# Reading an Interface: A Nanobody Against a Carboxymuconolactone Decarboxylase-like Protein

A methionine near the start of a helix is the most distinctive feature of this site. Its side chain is long, flexible and nonpolar, and it lies exposed where a binder can cover it. Around it are more nonpolar helix residues, several charged ones, and a tail carrying an arginine beside a tryptophan. A good binder has to satisfy all three kinds of surface at once.

The target is a carboxymuconolactone decarboxylase-like domain-containing protein, and the binder is a nanobody, a single antibody domain that makes contact mainly through three loops, CDR1, CDR2 and CDR3. Both the structures and the outcomes below are computed, not measured in a laboratory, so whether any of these designs truly binds is unknown.

Target sequence: MSETPTSRTPTSGTTTGTPTTARMAHPAMVLPDAMAALQALGRAVEAGPVPHRTHKLVQLRASQINGCGVCVDMHARELRAADVPEEAVWAVAAWRESPHFDEAERAALALTESVTRLADRGDTVPDAVWDAAADLFAEDELAALLLSIAGINLWNRLNAATRQPAGQRW

Starting nanobody sequence: QVQLQESGGGLVQAGGSLRLSCAASGSTISGYAVGWYRQAPGKQRELVAVIRGTTAGYADSVKGRFTISRDNAKNTVYLQMDSLRPEDTAVYYCNAFPPGSSYYEYWGQGTQVTVSS

The two are predicted to dock like this:
């Protein structure tokens, strides 16, 4: 006699601090054509004229703002593998007070914050933030930078909405 | 620096099976997804399977016939291909990439799979 099969699959990691499973398979894994399109976008952005380090900083900062644990873990590790000092990696979340970032990087980080936090403002991407970036990046660099920011935001949203776990290894 | 090497391709009769391997060296792809692409002559390269952690995804054309898996101890991803058809004939490539970026994607050199009727 089974009156109340309460077979709730226990989340072994508890609900405090560490998620144990994703809500679903990653949408780009469910729809492989979408995965291929996202990869193609990334290739086009990488072929542009923005330095790899700048892309990594942008990706980490947007991921911190959006709370994407997968992306924070990954891009922090990639910066360290590229010989960025650990202190600089930690400082990305508070870059304004850090000596580790040059003027172009600081302009890119400011732009990243404004483009990522669109819903938090009535005046999206203030003129001062735009002008600082436009003074330091040519049109093709700005295009690559903006697409890098938008692209990582797309990935952040997919990962966060489906609770993809951080730090998975081979 | 990551290098990927495919193996396990060959000639097989329709209805047969092959297992492809993608061996990774350079130990820094923790958190990366690994995909298998294939390219038939005159066609664009298409993604057929992808794995990250224990989660896998498949193109409709291979779902139910192909299985992607990983062996963390060997730093290797496998593609088990069952019930092979002539239209599966292609060069198969593995690709490792971080989700959210393809700035650091890596490709193997490919392994030929030929399915004869």
């Amino acid at each position: 006699m089974s009156e109340t099969p309460t077979s709730r699959t226990p989340t072994s990691g508890t609900t405090t601090g560490t998620p144990t499973t994703a809500r679903m398979a990653h949408p780009a894994m469910v729809l492989p054509d979408a995965m291929a399109a996202l990869q193609a976008l990334g290739r086009a952005v990488e072929a542009g004229p923005v330095p790899h380090r700048t892309h990594k900083l942008v990706q980490l900062r947007a991921s911190q703002i959006n709370g994407c644990g997968v992306c924070v873990d990954m891009h922090a590790r990639e910066l360290r593998a590229a010989d960025v000092p650990e202190e600089a990696v930690w400082a990305v979340a508070a870059w304004r007070e850090s000596p580790h970032f040059d003027e172009a990087e600081r302009a890119a980080l400011a732009l990243t914050e404004s483009v990522t936090r669109l819903a938090d403002r009535g005046d999206t991407v203030p003129d001062a933030v735009w002008d600082a970036a436009a003074d330091l990046f040519a049109e093709d660099e700005l295009a690559a930078l903006l697409l890098s920011i938008a692209g990582i935001n797309l990935w952040n949203r997919l990962n966060a909405a489906t609770r993809q776990p951080a730090g998975q290894r081979w | 620096q990551v290098q990927l090497q495919e193996s396990g391709g060959g000639l097989v009769q329709a209805g047969g099976s092959l297992r492809l391997s993608c061996a990774a060296s350079g130990s820094t792809i923790s958190g990366y997804a690994v995909g298998w692409y294939r390219q038939a002559p005159g066609k664009q390269r298409e993604l057929v399977a992808v794995i990250r952690g224990t989660t896998a995804g498949y193109a409709d054309s291979v779902k139910g016939r192909f299985t992607i898996s990983r062996d963390n101890a060997k730093n290797t991803v496998y593609l088990q291909m069952d019930s092979l058809r002539p239209e599966d004939t292609a060069v198969y490539y593995c690709n490792a990439f971080p989700p959210g970026s393809s700035y650091y994607e890596y490709w193997g050199q490919g392994t030929q799979v030929t399915v004869s009727s």

Residues are numbered sequentially along each chain, not by an antibody scheme. The methionine is the target's Met29. In the starting model, the binder's Val50, Arg52 and Thr55, all in CDR2, rest against it. Leu47, from the framework, covers the target's Pro32 and Met35. In CDR3, Asn95 and Glu105 hydrogen-bond to the target's Gln39, and Glu105 also forms a salt bridge with Arg43. This design is the first baseline. Each variant is compared with the baseline of the moment and replaces it only if it is predicted to be better.

## 1. Tyrosine in place of Phe97

The edit is tyrosine in place of Phe97, in the binder's CDR3. Predicted affinity falls sharply, and the baseline stays. In the baseline, Phe97 sits against the target's Met35 and Gln39. The tyrosine cannot be placed reliably, so its new contacts are unknown. The two side chains differ only by a hydroxyl, and a likely reason for the loss is that this added polar group is poorly accommodated beside Met35.

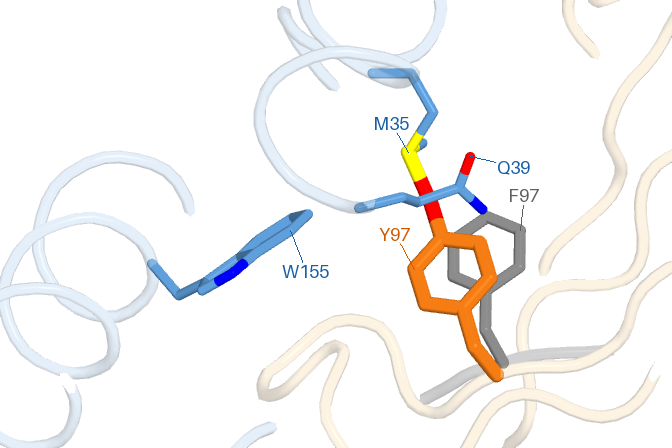
Tyrosine in place of the binder's Phe97, near the target's Met35, Gln39 and Trp155, with the old side chain in gray, the new one in orange and the target's residues in blue. Here and below, any dashes link polar atoms that lie close in one sampled model; only those that persist from model to model count as bonds in the text.

## 2. Tyrosine in place of Asn95

Here tyrosine takes the place of Asn95, also in CDR3. The variant is predicted to bind less well than the baseline, which is kept. Asn95 is small and polar, and it hydrogen-bonds to the target's Gln39. The model gives no trustworthy position for the tyrosine. Presumably the much larger ring does not fit where the compact amide did.

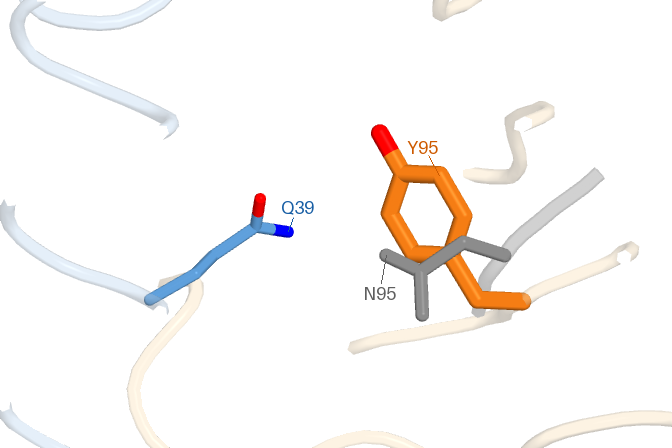
Tyrosine in place of the binder's Asn95, near the target's Gln39.

## 3. Asparagine in place of Gly57

This edit puts asparagine in place of Gly57, in CDR2. Predicted affinity falls, so the baseline is unchanged. Gly57 has no side chain and only grazes the target's Met29. The asparagine's placement is uncertain, so no particular clash or lost contact can be named. One inference is that the backbone already runs close to the target here, leaving little room for added bulk.

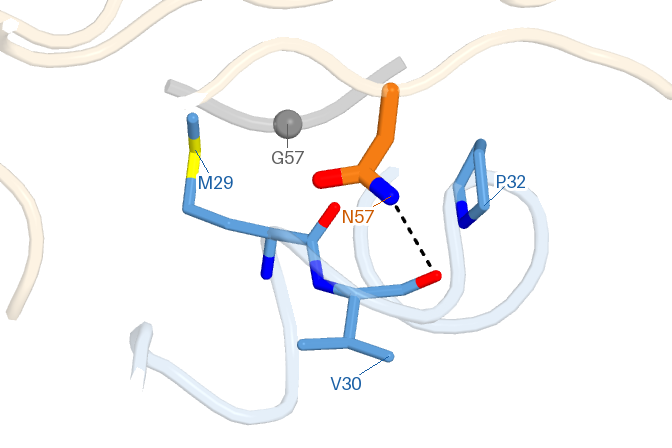
Asparagine in place of the binder's Gly57, near the target's Met29, Val30 and Pro32.

## 4. Glycine in place of Tyr32, tyrosine in place of Arg52, histidine in place of Gly57

Three edits arrive together: glycine in place of Tyr32 in CDR1, and tyrosine in place of Arg52 and histidine in place of Gly57 in CDR2. The combination lowers predicted affinity, and the baseline remains. Before the change, Tyr32 lies at the edge of contact with the target's Trp170, Arg52 covers Met29 and hydrogen-bonds to Gln168, and Gly57 skims Met29. None of the three replacements has a dependable modelled position. The loss of Arg52's hydrogen bond may contribute, but the trial cannot divide the blame.

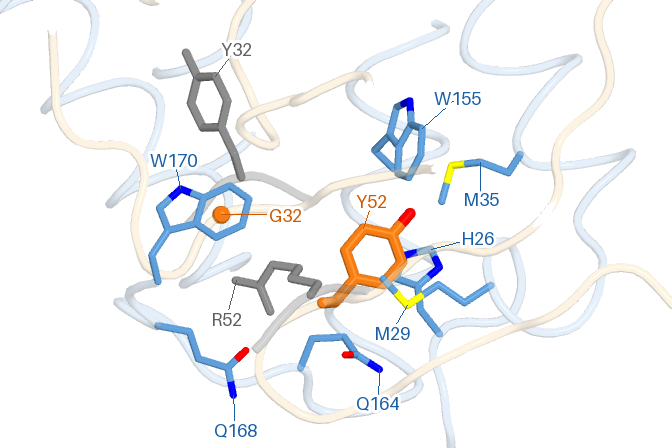
Tyrosine in place of the binder's Arg52 and glycine in place of its Tyr32, laid onto the earlier design's pose, near the target's His26, Met29, Met35, Trp155, Gln164, Gln168 and Trp170.

## 5. Serine in place of Gly53

Serine replaces Gly53 in CDR2. Predicted affinity stays about the same, and the baseline is retained. Gly53 has no steady contact with the target, whereas the serine touches Gln168 and hydrogen-bonds to it. A new hydrogen bond need not bring a net gain. Perhaps this one merely repays the cost of taking polar groups away from water.

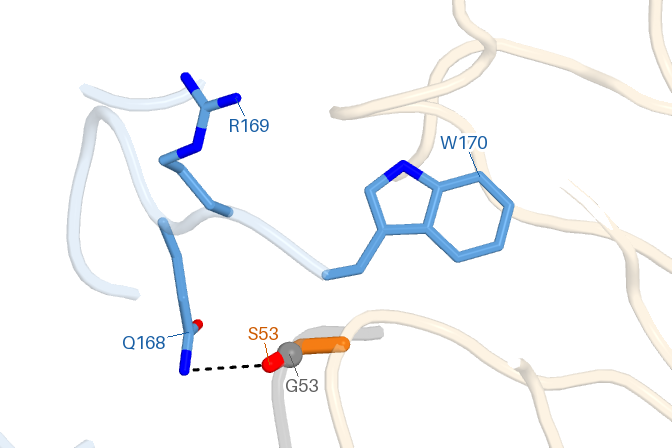
Serine in place of the binder's Gly53, near the target's Gln168, Arg169 and Trp170.

## 6. Leucine in place of Thr55

The edit is leucine in place of Thr55, in CDR2. The prediction worsens, and the baseline holds its place. Thr55 rests against the target's Met29, so a greasier side chain might look like a natural match. Yet the leucine has no settled position in the model. Leucine is larger than threonine and lacks its hydroxyl; either difference could matter, and the contacts do not say which.

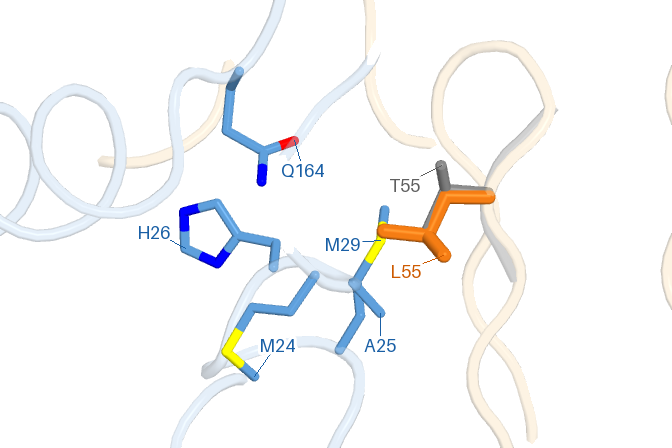
Leucine in place of the binder's Thr55, laid onto the earlier design's pose, near the target's Met24, Ala25, His26, Met29 and Gln164.

## 7. Arginine in place of Gly31

Arginine takes the place of Gly31, in CDR1. Predicted affinity rises sharply, and this variant becomes the new baseline. Gly31 only brushes the target's Arg169. The arginine lies along Arg169, although it also comes near Arg77, so like charges face each other at both. Elsewhere, the binder's Ser30 now touches Trp170, Arg52 hydrogen-bonds to Gln164, and Tyr103 hydrogen-bonds to the backbone of Ser148. The likeliest reading is that the added contact outweighs the repulsion between charges.

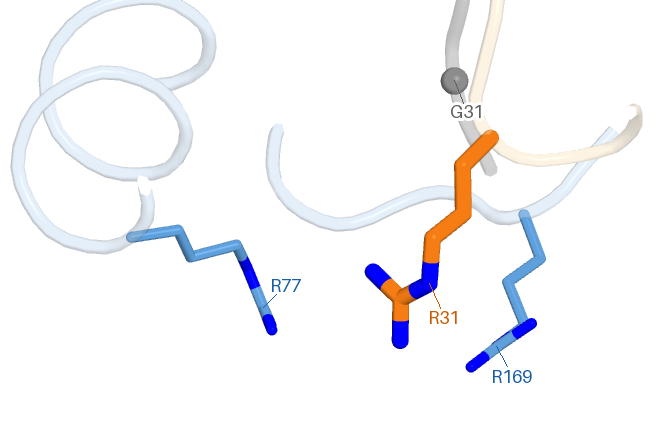
Arginine in place of the binder's Gly31, with the old binder laid onto the new pose, near the target's Arg77 and Arg169.

## 8. Serine in place of Glu105

In this variant serine replaces Glu105, near the end of CDR3. Predicted affinity drops steeply, and the arginine-31 design remains the baseline. Glu105 forms a salt bridge with the target's Arg43 and a hydrogen bond to Gln39. The serine keeps no steady contact with the target, and Tyr103 also loses its hydrogen bond to the backbone of Ile152. The inference is simple: serine is short and uncharged, so it cannot replace an acid facing an arginine.

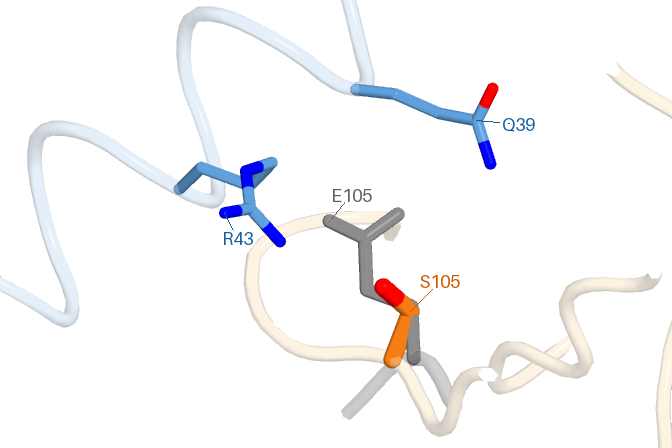
Serine in place of the binder's Glu105, near the target's Gln39 and Arg43.

## 9. Isoleucine in place of Gly57

Isoleucine now stands in place of Gly57. The computed result is far worse, and the baseline does not move. Gly57 grazes Met29 and Pro32, while the isoleucine makes fuller contact with both, a seemingly sensible nonpolar match. The cost appears elsewhere. Tyr37 no longer rests on Gln39, and Leu47 loses Met35 and Ala36, although Tyr104 gains contact with His52. The added bulk probably disturbs the neighboring fit more than its own contacts repay.

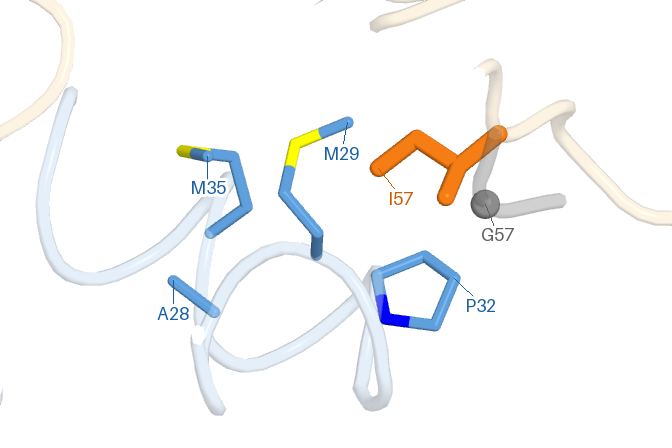
Isoleucine in place of the binder's Gly57, near the target's Ala28, Met29, Pro32 and Met35.

## 10. Valine in place of Thr28, phenylalanine in place of Ser102, glutamine in place of Tyr104

This variant combines valine in place of Thr28 in CDR1 with phenylalanine in place of Ser102 and glutamine in place of Tyr104 in CDR3. It is predicted to be worse, and the baseline carries on. Thr28's hydrogen bond to Arg169 disappears. Ser102 gives up a hydrogen bond to the backbone of Leu38 and its contact with Gln39; the phenylalanine instead covers Leu41, Gly42, Gln59, Gly151 and Trp155. Tyr104 had touched Lys56 and Glu78 and hydrogen-bonded to Gln59, but the glutamine only skims Glu78. The lost polar contacts may outweigh the new aromatic surface, though the edits cannot be judged separately.

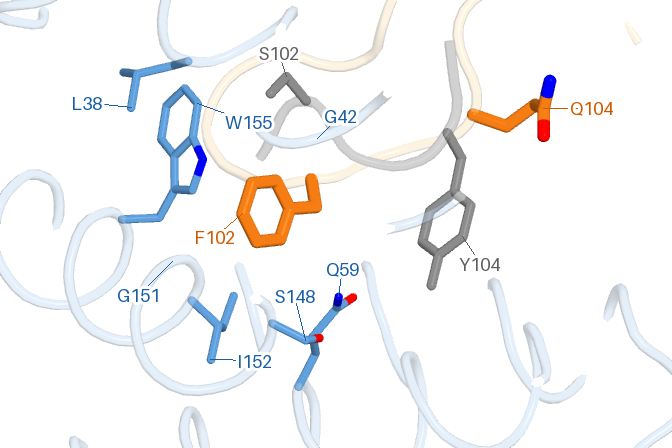
Phenylalanine in place of the binder's Ser102 and glutamine in place of its Tyr104, near the target's Leu38, Gly42, Gln59, Ser148, Gly151, Ile152 and Trp155.

## 11. Tryptophan in place of Glu105

Tryptophan in place of Glu105 tests the same position with a large aromatic side chain. Predicted affinity again falls sharply, leaving the baseline as it was. The glutamate's salt bridge with Arg43 and hydrogen bond to Gln39 are the contacts at stake, and the tryptophan has no reliable modelled placement. Tryptophan carries no negative charge, which plausibly explains why size does not compensate.

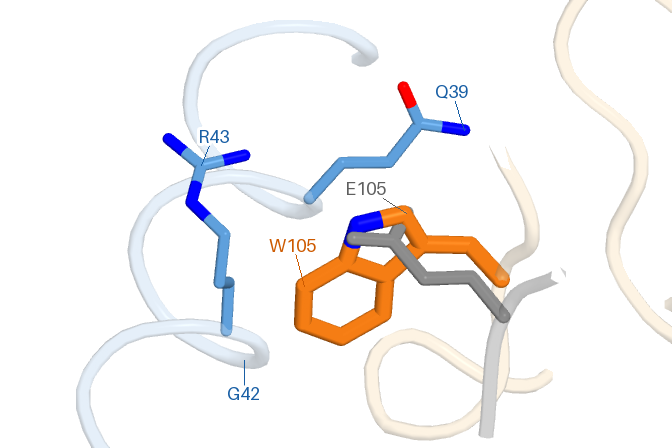
Tryptophan in place of the binder's Glu105, near the target's Gln39, Gly42 and Arg43.

## 12. Lysine in place of Arg31, lysine in place of Tyr32, glutamine in place of Gly100

The edits are lysine in place of Arg31 and of Tyr32, both in CDR1, and glutamine in place of Gly100 in CDR3. Together they send predicted affinity sharply down, and the baseline survives. Arg31 lies against Arg169, Tyr32 just reaches Trp170, and the backbone of Gly100 hydrogen-bonds to Asn159. All three new side chains are placed without confidence. A second positive charge near Arg77 and Arg169 could be unwelcome, but no single edit can be held responsible.

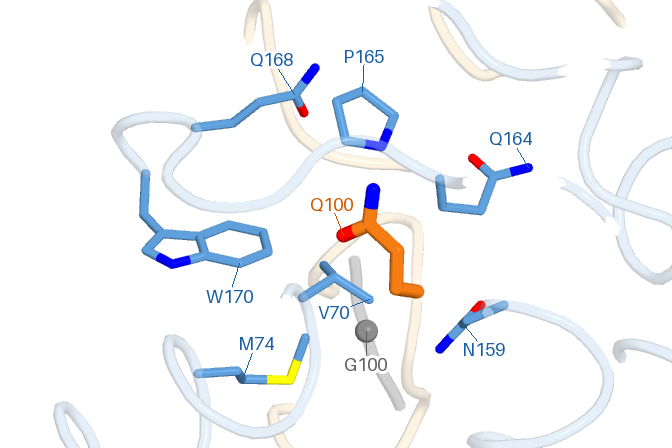
Glutamine in place of the binder's Gly100, near the target's Val70, Met74, Asn159, Gln164, Pro165, Gln168 and Trp170.

## 13. Phenylalanine in place of Tyr103

Phenylalanine replaces Tyr103 in CDR3, removing one hydroxyl. Predicted affinity rises, and the variant becomes the baseline. The tyrosine hydrogen-bonds to the backbones of Ser148 and Ile152, and both bonds are lost, along with contact with Glu46. The phenylalanine still covers Gly42, Val45, Gln59, Gly151 and Ile152. A plausible explanation is that burying the hydroxyl costs more than its hydrogen bonds return.

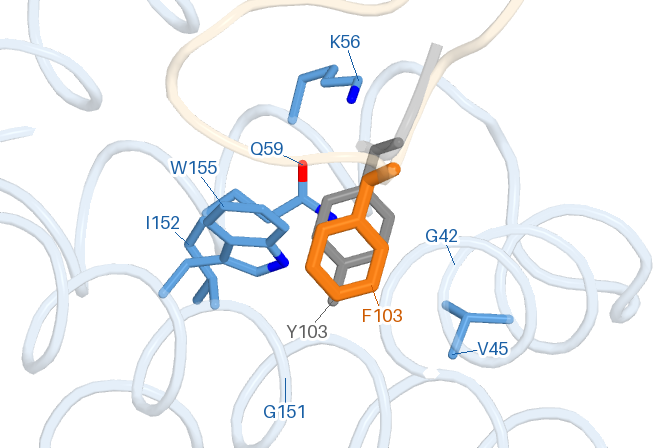
Phenylalanine in place of the binder's Tyr103, near the target's Gly42, Val45, Lys56, Gln59, Gly151, Ile152 and Trp155.

## 14. Phenylalanine in place of Gly57

Phenylalanine in place of Gly57 is the only edit here. The prediction is far worse, so the phenylalanine-103 design stays the baseline. The new ring covers Ala25, Met29 and Val30, where glycine only grazed Met29 and Pro32. In exchange, Leu47 loses Ala36 and Thr55 loses Met29. As with isoleucine, the side chain finds nonpolar partners, yet its bulk seems to displace contacts that were already working.

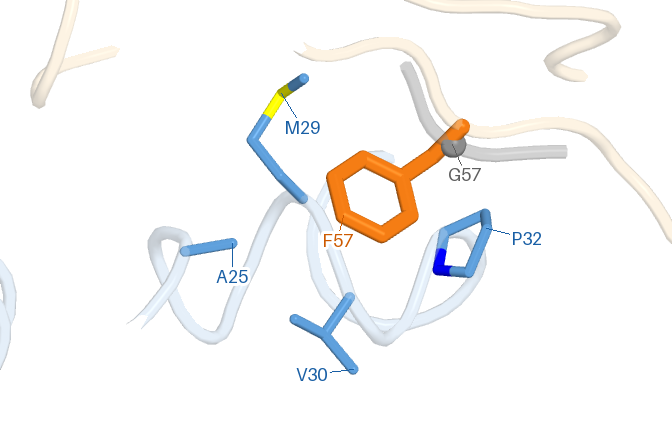
Phenylalanine in place of the binder's Gly57, near the target's Ala25, Met29, Val30 and Pro32.

## 15. Isoleucine in place of Pro99

Isoleucine takes over from Pro99 in CDR3. Predicted affinity falls, and the baseline is kept. Pro99 touches Trp170; the isoleucine instead reaches His26, Met29, Met35 and Trp155. Meanwhile Arg52 loses His26 and Ser101 loses Trp155. The side chain's own contacts grow, so they do not explain the decline. Proline's rigidity may help hold the loop in shape.

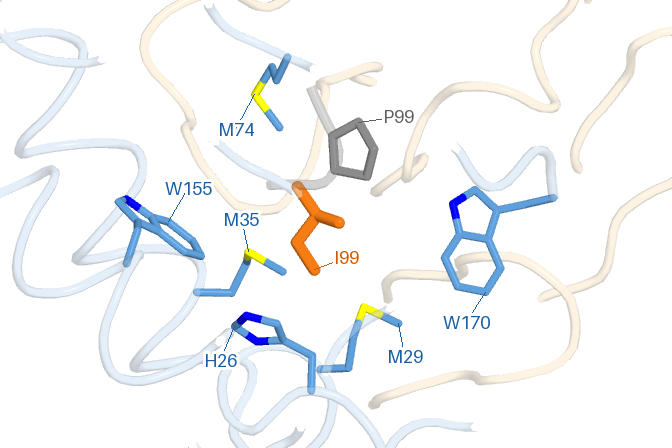
Isoleucine in place of the binder's Pro99, near the target's His26, Met29, Met35, Met74, Trp155 and Trp170.

## 16. Arginine in place of Ser30, glutamate in place of Arg52, leucine in place of Gly100

Arginine replaces Ser30, glutamate replaces Arg52 and leucine replaces Gly100, one edit in each CDR. The set is predicted to be far worse, and the baseline stands. Ser30 touches Trp170 and pairs with it backbone to backbone. Arg52 covers His26, Met29 and Trp170 and hydrogen-bonds to Gln164, while Gly100's backbone hydrogen-bonds to Asn159. The replacements cannot be located with confidence, so the contacts do not reveal which edit does the damage.

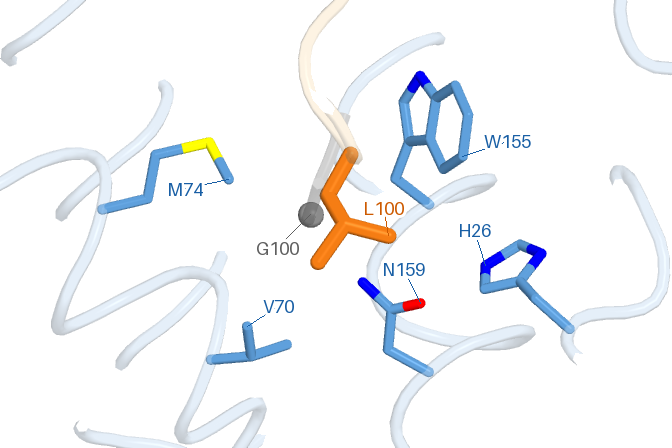
Leucine in place of the binder's Gly100, near the target's His26, Val70, Met74, Trp155 and Asn159.

## 17. Glutamine in place of Ser30

Glutamine alone replaces Ser30. Predicted affinity is essentially unchanged, and the baseline continues. The backbone hydrogen bond with Trp170 persists, as does the side-chain contact, and the longer glutamine also reaches Arg169. Pro99 gains contact with Val70. The position seems to tolerate a longer polar side chain, perhaps because its backbone pairing survives.

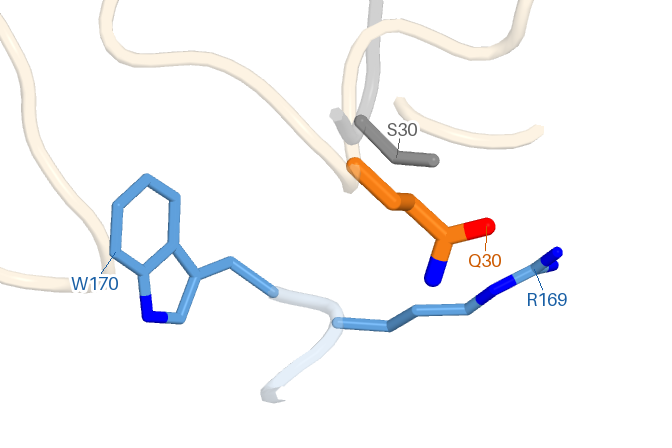
Glutamine in place of the binder's Ser30, near the target's Arg169 and Trp170.

## 18. Aspartate in place of Arg52, phenylalanine in place of Gly57, leucine in place of Pro98

Aspartate replaces Arg52, phenylalanine replaces Gly57, and leucine replaces Pro98 in CDR3. Predicted affinity rises, and this variant becomes the baseline. The binder shifts on the target. Aspartate keeps contact with Met29 and forms a salt bridge with Arg169, giving up the hydrogen bond to Gln164. Phe57 covers Ala25, Met29 and Val30, and Leu98 extends contact from Met74 to Arg169 and Trp170. Arg31 now hydrogen-bonds with Arg169 through both its backbone and its side chain, the latter to Arg169's backbone, and the close approach of like charges is gone. Ser30 loses its backbone pairing with Trp170.

Phe57 alone was far worse against this same baseline, so its success here depends on its company. An acid facing Arg169 is a plausible contributor, but aspartate and leucine are not separated.

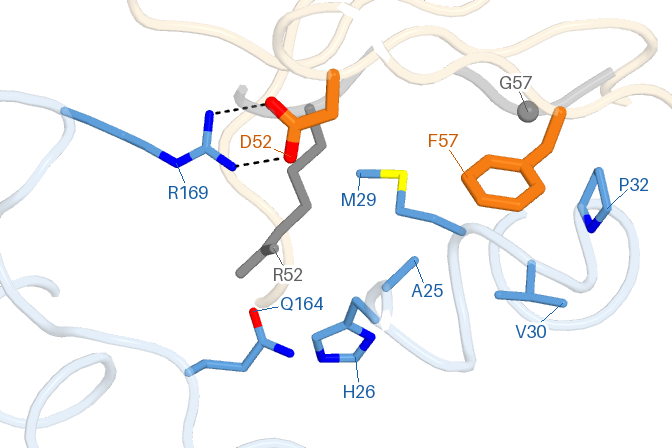
Aspartate in place of the binder's Arg52 and phenylalanine in place of its Gly57, near the target's Ala25, His26, Met29, Val30, Pro32, Gln164 and Arg169.

## The best design

The last variant is the overall best, with a predicted affinity far above that of the starting nanobody. It carries arginine at 31, aspartate at 52, phenylalanine at 57, leucine at 98 and phenylalanine at 103.

Final nanobody sequence: QVQLQESGGGLVQAGGSLRLSCAASGSTISRYAVGWYRQAPGKQRELVAVIDGTTAFYADSVKGRFTISRDNAKNTVYLQMDSLRPEDTAVYYCNAFLPGSSFYEYWGQGTQVTVSS

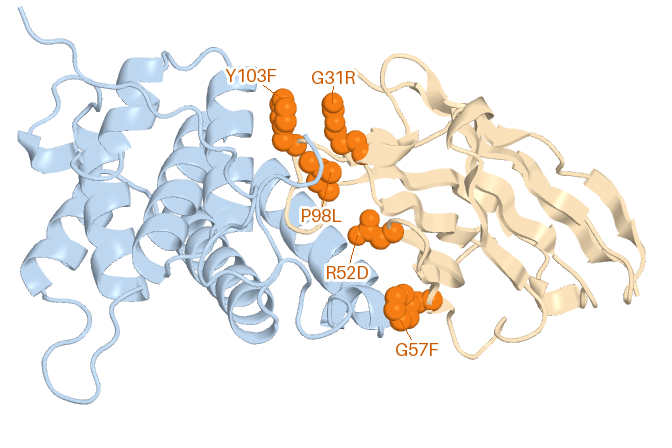
The whole final complex, with the target in pale blue, the binder in pale orange and the side chains that differ from the start as orange spheres.

## What this target wants from a binder

The predictions favor an acid at binder position 105, facing the target's Arg43 and Gln39. This is the firmest lesson, since serine and tryptophan both fail there. Nearby, they favor the small amide of Asn95 against Gln39 and a phenylalanine at 97 against Met35, each supported by one failed tyrosine. Phenylalanine also beats tyrosine at 103, even though hydrogen bonds are lost.

Around the target's tail, arginine at 31 brings a large predicted gain over glycine. Aspartate at 52 can pair with Arg169, and leucine at 98 can cover Met74 and Trp170, but those two are supported only as part of a combination. Glutamate at 52 appears only in a failed combination, so it is not a fair test of acids there.

For Met29, the predictions favor close but economical cover. Val50 rests on it throughout, though it is never varied, and Thr55 is preferred to leucine. Position 57 calls for caution: asparagine, isoleucine and phenylalanine all fail as single edits, and phenylalanine succeeds only alongside the changes at 52 and 98. Proline at 99 is worth keeping over isoleucine, while positions 30 and 53 tolerate the single polar edits tried. Gly100 changes only within failed combinations, so its own role remains open.

What to avoid is removing the charge at 105, adding a hydroxyl at 97, or filling position 57 without changing its surroundings. More contacts do not guarantee a better prediction; what matters is whether the rest of the interface keeps its fit.